Reshaping a minibinder against a Nudix hydrolase domain

The surface covered by this minibinder is a patchwork of strands and loops, where exposed hydrophobic side chains lie among lysines, arginines and backbone groups open to hydrogen bonding. It belongs to a Nudix hydrolase domain-containing protein from Actinomycetes. All structures and binding outcomes described here are computed predictions, and none has been measured.

Target sequence: MRRNIATFTRATDEKCVTTPVRGRTAAVTVSVLDADRDAHVLMIKRAPRGLNSGQWALPGGRIDPGETATEAALRELYEEVGLQLTEDHIVGALDDFVTDSGFVITPIVAVVTGSPRLQRNPAEVQSLHRIPLDRLVSDDLPRWAPTPEGPLLQMPLRSNMVVHAPTGAILLQFREVALLGRHITVAGLQQPAFTRV

Starting binder, 86 residues: SLDEFLNSGGTEEERRERKRHSFQLIQSLLMMMYGFEDKPPTREEYKEVFRKFLNIYGIPNDEKTVNELYKFYEKMAKLDEEEDRQ

Co-folded model of the target and the binder:
Amino acid sequence: MRRNIATFTRATDEKCVTTPVRGRTAAVTVSVLDADRDAHVLMIKRAPRGLNSGQWALPGGRIDPGETATEAALRELYEEVGLQLTEDHIVGALDDFVTDSGFVITPIVAVVTGSPRLQRNPAEVQSLHRIPLDRLVSDDLPRWAPTPEGPLLQMPLRSNMVVHAPTGAILLQFREVALLGRHITVAGLQQPAFTRV
Amino acid sequence: SLDEFLNSGGTEEERRERKRHSFQLIQSLLMMMYGFEDKPPTREEYKEVFRKFLNIYGIPNDEKTVNELYKFYEKMAKLDEEEDRQ
């Protein structure tokens, strides 16, 4: 995994790379909790806010002025789930994902040995979920649901947890690059049928 | 129609799954269109997300249908919160 990410070259295709608008950047963390034969990625269900009911997500948030993506990812991880990591835990980054609104999400990959104690922030996080790496590499992922506008990416991780873009696309790239040692870019995944309209 | 899309055909389990996937796709569209913003989406911003959902499935997005999807989304969001508390 670390070697696969260390050799991964992020997309530098000029057609797929955009200069982010100041203040419209975010970072998320793919946190691998590596406890001897039982490694998991940490996911959250976000606390509801009005009708914005709990989304399945990776820990993360907006990048503050003067902050790097790594600094924002680590700060949000601590604030949301109580996990305090340093740059020594960072193994690399995946491709930026650009949302329809023009937010640029930088996924940071971190590995921590063991099963650290977590402490969710209930103002921001409804629940914490540990997804086994064995589930992420299962042969039934990804799932492509047909729509009239073309196939829709789905990452069904549990019976009640079907994860779509952007988080699903980030997890698919993590699976392919970090876990399976393949080279794919998120740019091709950002053209699901519903974003072409 | 939206009612036909959500409720027509299949077993009861398949219809429940279609509703859950529809809810989760709307959540994804909210994230793609309004994620990371400082304020929650307004009612009109939610309607914009609902029209995009309807367009993906080729369902006419007249105001009546958008309001029906709004009520569907509100119902699903309440059920989702109730399941989390259990």
């Amino acid at each position: 995994m670390r070697r696969n990410i260390a050799t991964f070259t992020r997309a530098t295709d000029e057609k797929c790379v955009t200069t982010p608008v100041r203040g419209r950047t975010a970072a998320v963390t793919v946190s691998v909790l590596d406890a001897d034969r039982d490694a998991h990625v940490l996911m959250i269900k976000r606390a509801p806010r009005g009708l914005n009911s709990g989304q399945w997500a990776l820990p993360g948030g907006r990048i503050d002025p003067g902050e790097t993506a790594t600094e924002a990812a680590l700060r949000e991880l601590y604030e949301e789930v109580g996990l305090q990591l340093t740059e020594d835990h960072i193994v690399g980054a995946l491709d930026d994902f650009v949302t329809d609104s023009g937010f640029v999400i930088t996924p940071i990959v971190a590995v921590v040995t063991g099963s650290p104690r977590l402490q969710r922030n209930p103002a921001e996080v409804q629940s914490l979920h540990r997804i086994p790496l064995d589930r992420l590499v299962s042969d039934d992922l990804p799932r492509w649901a047909p729509t009239p506008e073309g196939p829709l990416l789905q990452m069904p991780l549990r019976s009640n947890m079907v994860v779509h873009a952007p988080t699903g696309a980030i997890l698919l790239q993590f699976r392919e690059v970090a876990l399976l040692g393949r080279h794919i870019t998120v740019a091709g995944l950002q053209q699901p049928a519903f974003t072409r309209v | 129609s939206l009612d036909e899309f959500l409720n027509s055909g299949g077993t009861e389990e398949e219809r429940r799954e279609r509703k859950r996937h529809s809810f989760q796709l709307i959540q994804s569209l909210l994230m793609m269109m309004y994620g990371f913003e400082d304020k929650p989406p307004t009612r009109e911003e939610y309607k914009e997300v609902f029209r995009k959902f309807l367009n993906i499935y080729g369902i006419p997005n007249d105001e009546k249908t958008v309001n029906e999807l709004y009520k569907f989304y509100e119902k699903m969001a309440k059920l989702d919160e109730e399941e989390d508390r259990q």

Helix 2 of the binder lays Leu25, Ser28, Met31 and Met32 across a patch that includes the target's Phe97, Leu152, His164, Pro166 and Phe194. The following loop sets Phe36 against target Phe103 and Ile105. Helix 3 reaches target Leu51, Thr147 and Phe194, while helix 4 runs past target Leu51, Pro48 and Lys45. Each mutant is made from the current lead, initially this starting design, and compared with it. Replacements always refer to the binder.

1. G35N+D84M is predicted to bind much more weakly. Asp84 in helix 4 forms a salt bridge with target Lys45; methionine still rests against Lys45 and Gln126 but cannot pair with the charge. Loop position 35 only grazes the target with either residue, though glycine may allow a backbone shape that suits asparagine less well. Either replacement could account for the loss.

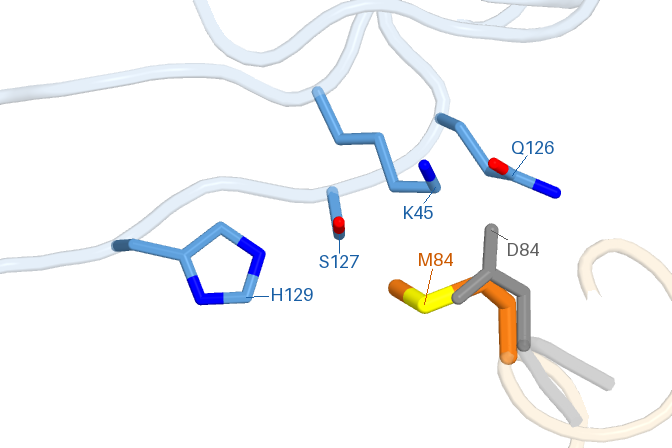
D84M beside target Lys45 and Gln126, with the old side chain in gray, the new one in orange and target residues in blue. These views use one predicted model apiece and draw its polar contacts as dashes; the text counts only contacts that most of the models share.

2. With D38Y+I56F, predicted affinity decreases. In the binder's loop, Tyr38 trades a salt bridge to target Arg62 for a hydrogen bond and packing, and neighboring Glu37 takes up the charge pairing. In helix 3, Phe56 keeps target Thr147 but leaves Phe194 for Glu149 and Ala193. The new aromatic contacts apparently do not repay what is given up.

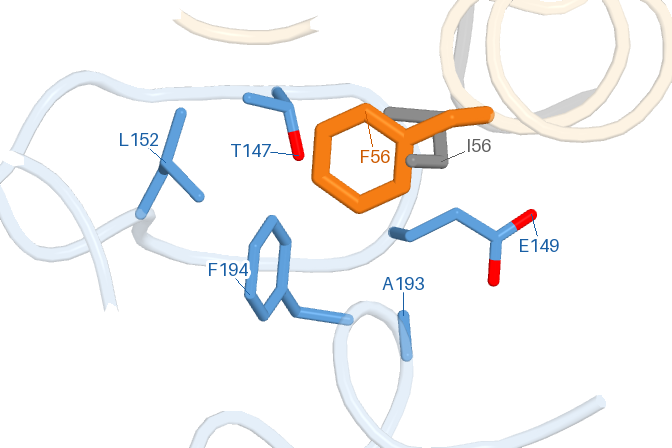
I56F among target Thr147, Glu149, Ala193 and Phe194.

3. Predicted binding is far weaker for M32K+Y73M. Met32 nestles against target Phe97, Thr99, Asp100 and Pro166, whereas lysine gives up this packing and forms a salt bridge with Asp100. In helix 4, Met73 loses the tyrosine's hydrogen bond to the backbone of target Leu51 and hardly reaches that residue. A charge is probably a poor fit for the largely nonpolar site around position 32, although both replacements remove contacts.

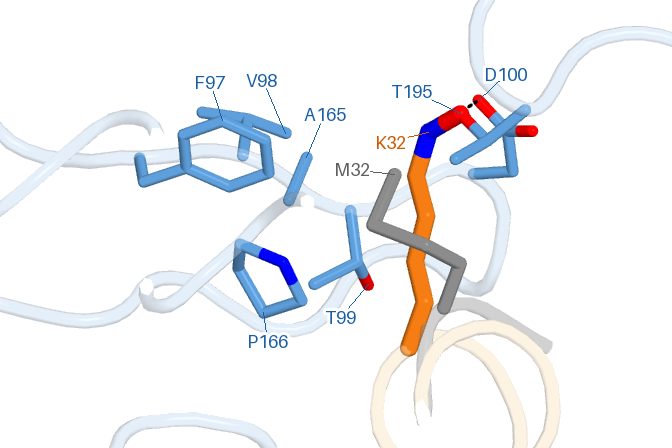
M32K with target Phe97, Thr99, Asp100 and Pro166.

4. S28L+D80S is predicted to be very harmful. In the current lead, Ser28 lies against target His164 and hydrogen bonds to the backbone of Ala165, while Asp80 in helix 4 engages target Lys45 and Ser53. The mutant cannot be placed reliably on the target, so its contacts are unknown. Leucine may crowd a site suited to a small hydroxyl group, and serine at 80 has no charge to offer the lysine.

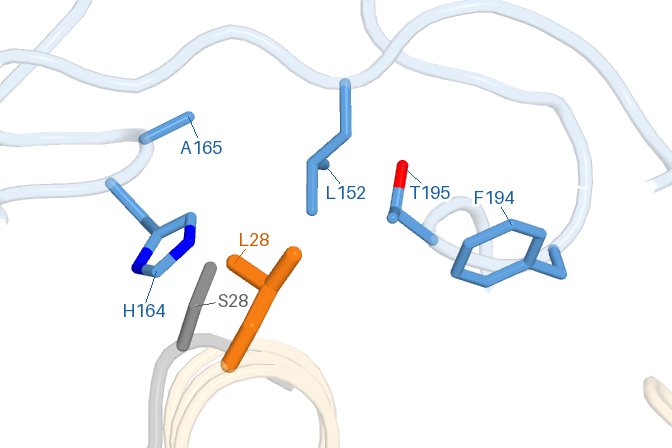
S28L with target Leu152, His164, Ala165 and Phe194.

5. Y46K+K52R leaves predicted affinity about the same, and the current lead stays. Both positions lie in helix 3. Lys46 loses the tyrosine's hydrogen bonds to the backbone of target Leu51 and Asn52, and packing on Leu51 falls away here and along helix 4. Arg52 exchanges a salt bridge with target Asp100 for hydrogen bonds to the backbone of Ala193 and Arg196. A loss and a gain may cancel, or neither may matter much.

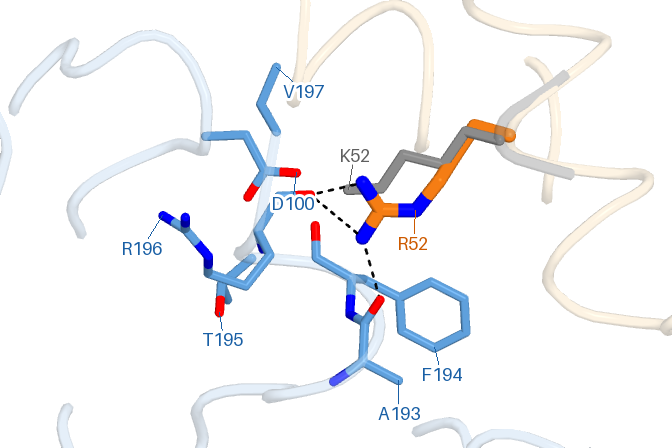
K52R near target Asp100, Ala193, Phe194 and Arg196.

6. The M32Q+E81A mutant is predicted to bind more weakly. Glutamine is about as long as methionine and still meets target Thr99 and Pro166, but it no longer packs against Phe97. Ala81 in helix 4 loses the glutamate's contact with target Pro48. The result fits a preference for a nonpolar side chain at 32, without separating that from the truncation at 81.

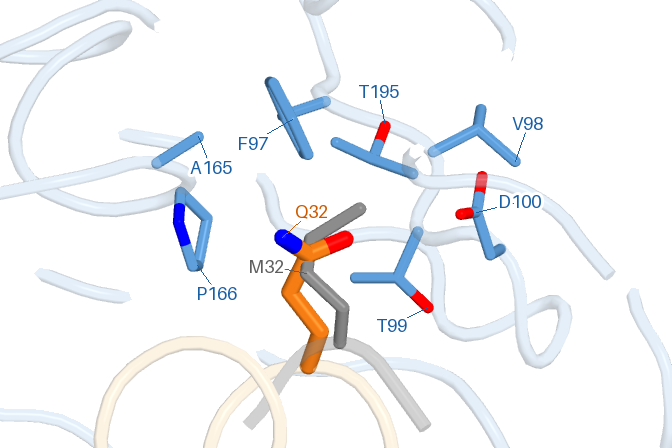
M32Q with target Phe97, Thr99 and Pro166.

7. For E74L+A77Y, both in helix 4, predicted affinity decreases. Leu74 touches target Leu51 just as glutamate does. Tyr77 reaches much farther than alanine, lying against target Pro48 and Ser53 and hydrogen bonding to the backbone of Gly50. Meanwhile, binder Gln27 and Met32 lose some of their original contacts, which suggests that added bulk on one helix can disturb the seating of another.

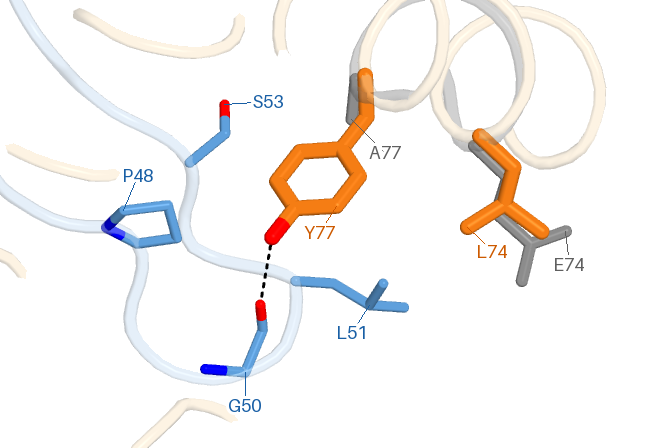
A77Y and E74L along target Pro48, Gly50, Leu51 and Ser53.

8. M32L+G35T is predicted to be harmful. Leu32 preserves the backbone hydrogen bonds to target Asp100 and Ser101 and gains Phe194, but, like lysine and glutamine, it misses Phe97. Hydrophobicity alone may be insufficient without methionine's unbranched reach. Thr35 makes only glancing contact, yet it could contribute to the loss by restricting the binder's loop.

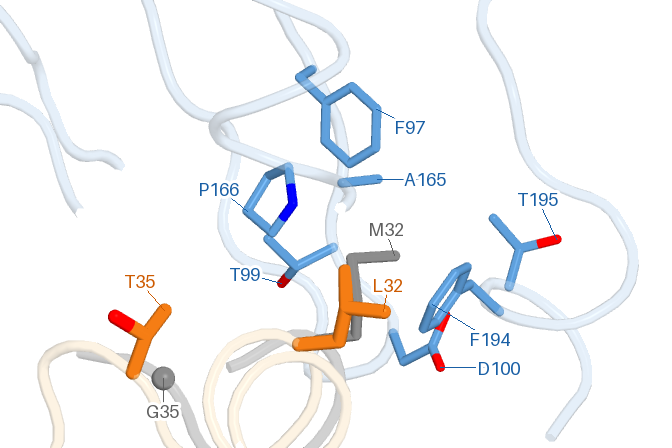
M32L and G35T with target Phe97, Thr99, Pro166 and Phe194.

9. D38G+E74Y gives weaker predicted binding. Glycine at 38 removes the salt bridge to target Arg62 and may loosen the loop. Tyr74 lies against target Leu51, as glutamate already does, so the larger ring finds no new partner to offset the loss.

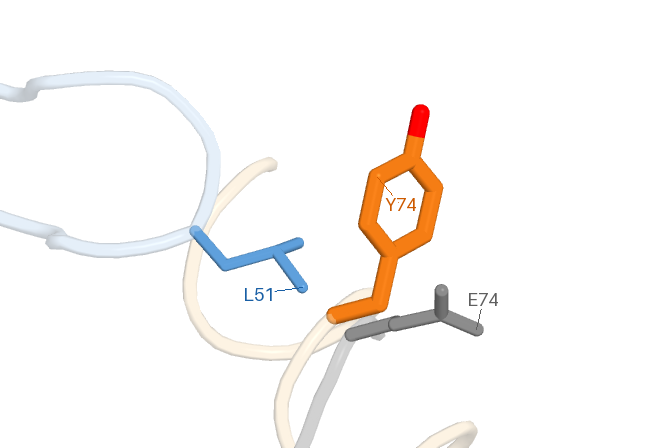
E74Y beside target Leu51.

10. L25F+K52R is predicted to bind more tightly. In helix 2, Phe25 presents a broader nonpolar face to target Leu152 and Phe194, though it lacks leucine's contact with His164 in this model. Arg52 stays against target Phe194, switches its salt bridge from Asp100 to Glu149 and hydrogen bonds to the backbone of Ala193. K52R also appears in mutant 5, but with another partner, so its share of the gain is uncertain. Both replacements are carried into the current lead.

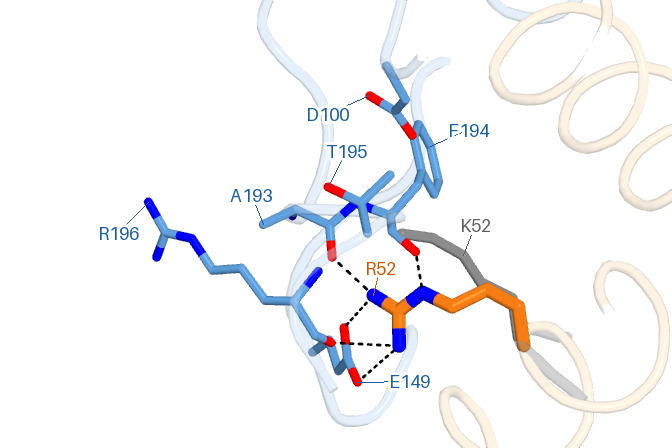
K52R among target Asp100, Glu149, Ala193 and Phe194.

11. Predicted affinity decreases with M33S+R52Q. The shorter, neutral Gln52 keeps none of arginine's contacts with target Glu149, Ala193 and Phe194. Ser33 in helix 2 gains a backbone hydrogen bond to target Ser101, which methionine only brushes, while binder His21 and Asp38 lose their links to target Arg143 and Arg62. A long, positive side chain at 52 seems useful, although the change at 33 may also cost something.

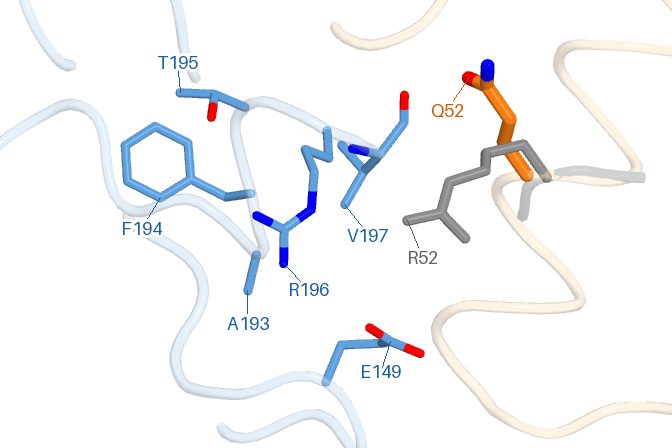
R52Q near target Glu149, Ala193 and Phe194.

12. For H21T+Y46L, predicted binding is stronger. Thr21 in helix 2 keeps contact with target Val162 but gives up histidine's hydrogen bond to Arg143, which now forms a salt bridge with binder Glu17. Leu46 retains packing against target Leu51 without the tyrosine's hydrogen bonds, and binder Gln27 and Leu30 gain contacts with target Ser53 and Asn52, respectively. The smaller side chains may let their neighbors settle more favorably. Both replacements join the current lead.

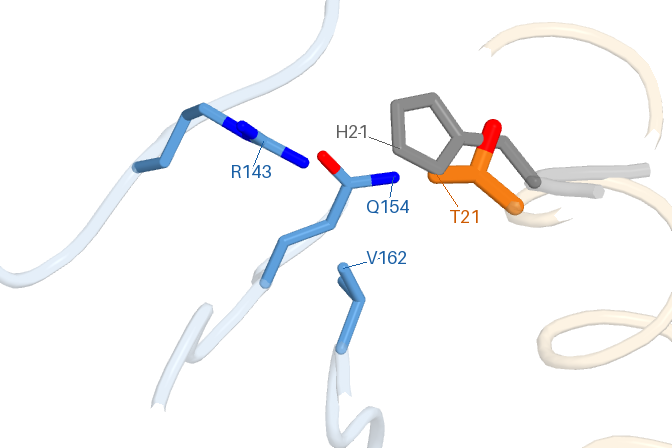
H21T with target Arg143, Gln154 and Val162.

13. The helix 2 pair F23Y+M33I is predicted to bind more weakly. Either ring at 23 scarcely meets target Ser53, and Ile33 adds a backbone hydrogen bond to target Ser101. The losses occur nearby: binder Gln27 and Leu30 give up their newly gained contacts, and Ser28 loses its hydrogen bond to target Ala165. Residues at the margin of the interface may thus influence how the whole helix sits.

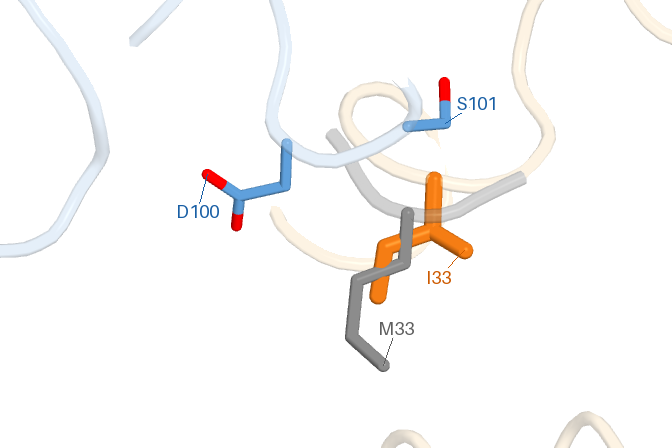
M33I beside target Asp100 and Ser101.

14. L30M+N67D is predicted to be harmless, but it brings no clear gain and is not kept. Methionine takes over leucine's contact with target Asn52, and position 67 in helix 4 has no lasting contact either way. Binder Ser28 again loses its hydrogen bond to target Ala165, while Met32 gains packing there, so that bond alone does not appear essential.

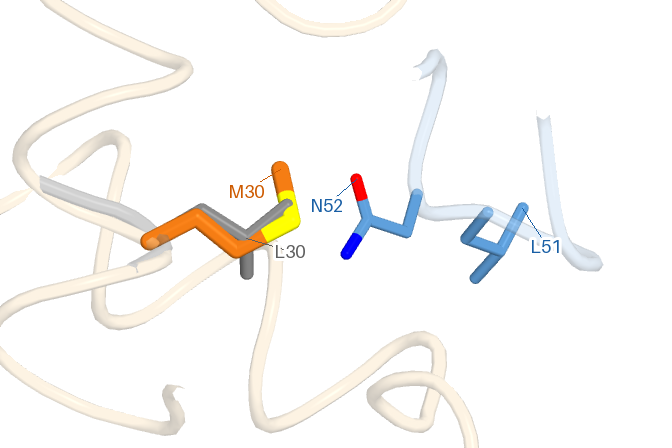
L30M next to target Leu51 and Asn52.

15. With P41S+Y57M, predicted binding is essentially unchanged, and the current lead stands. Ser41 in the loop loses most of proline's contact with target Leu51 and Asn52, while Met57 in helix 3 meets target Thr147 as tyrosine does. The salt bridge from binder Glu17 to target Arg143 also disappears. The contacts do not explain why these losses cost so little.

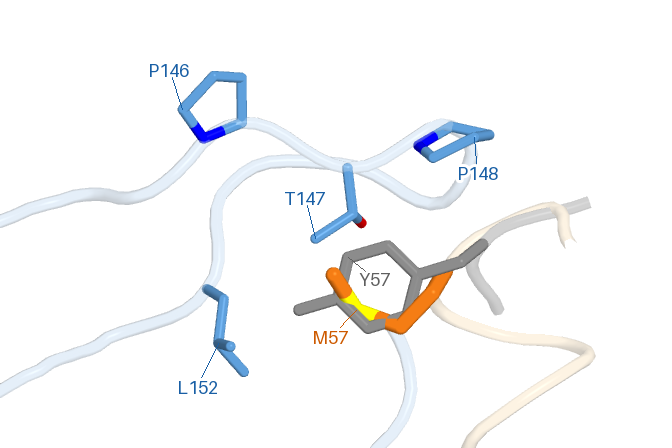
Y57M with target Pro146, Thr147, Pro148 and Leu152.

The best design overall is mutant 12, which carries H21T+L25F+Y46L+K52R. Its interface is modelled with confidence, and it is predicted to bind much more tightly than the starting design.

Final binder: SLDEFLNSGGTEEERRERKRTSFQFIQSLLMMMYGFEDKPPTREELKEVFRRFLNIYGIPNDEKTVNELYKFYEKMAKLDEEEDRQ

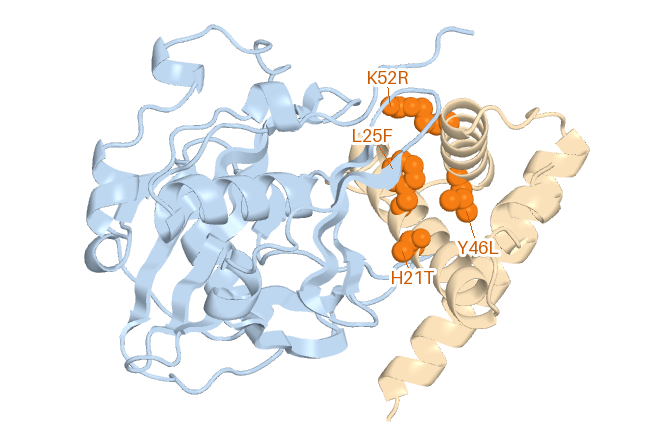
The final complex, with the target in pale blue, the binder in pale orange and the side chains that differ from the start as orange spheres.

Against this target, the predictions favor a binder with a nonpolar center on helix 2: phenylalanine at 25 against target Leu152, and methionine at 32 reaching target Phe97 and Pro166, with a small serine between them at 28. Phe36 packs against target Phe103 and Ile105, though no mutant tests it. Around this center, the favored design keeps Gly35 and Asp38 in the loop, Tyr73 hydrogen bonding to the target backbone, and Asp80 and Asp84 paired with target Lys45. It also has compact threonine at 21, nonpolar leucine at 46 and arginine at 52, although the arginine's contacts do not persist in the final model.

The predictions disfavor charged, polar or branched substitutes for Met32, added bulk at 28, 35 or 77, and removal of the aspartates that face the target's basic residues. Because every replacement is tested with a partner, these preferences remain inferences. Together they suggest that a new contact is worth having only if the rest of the interface stays well seated.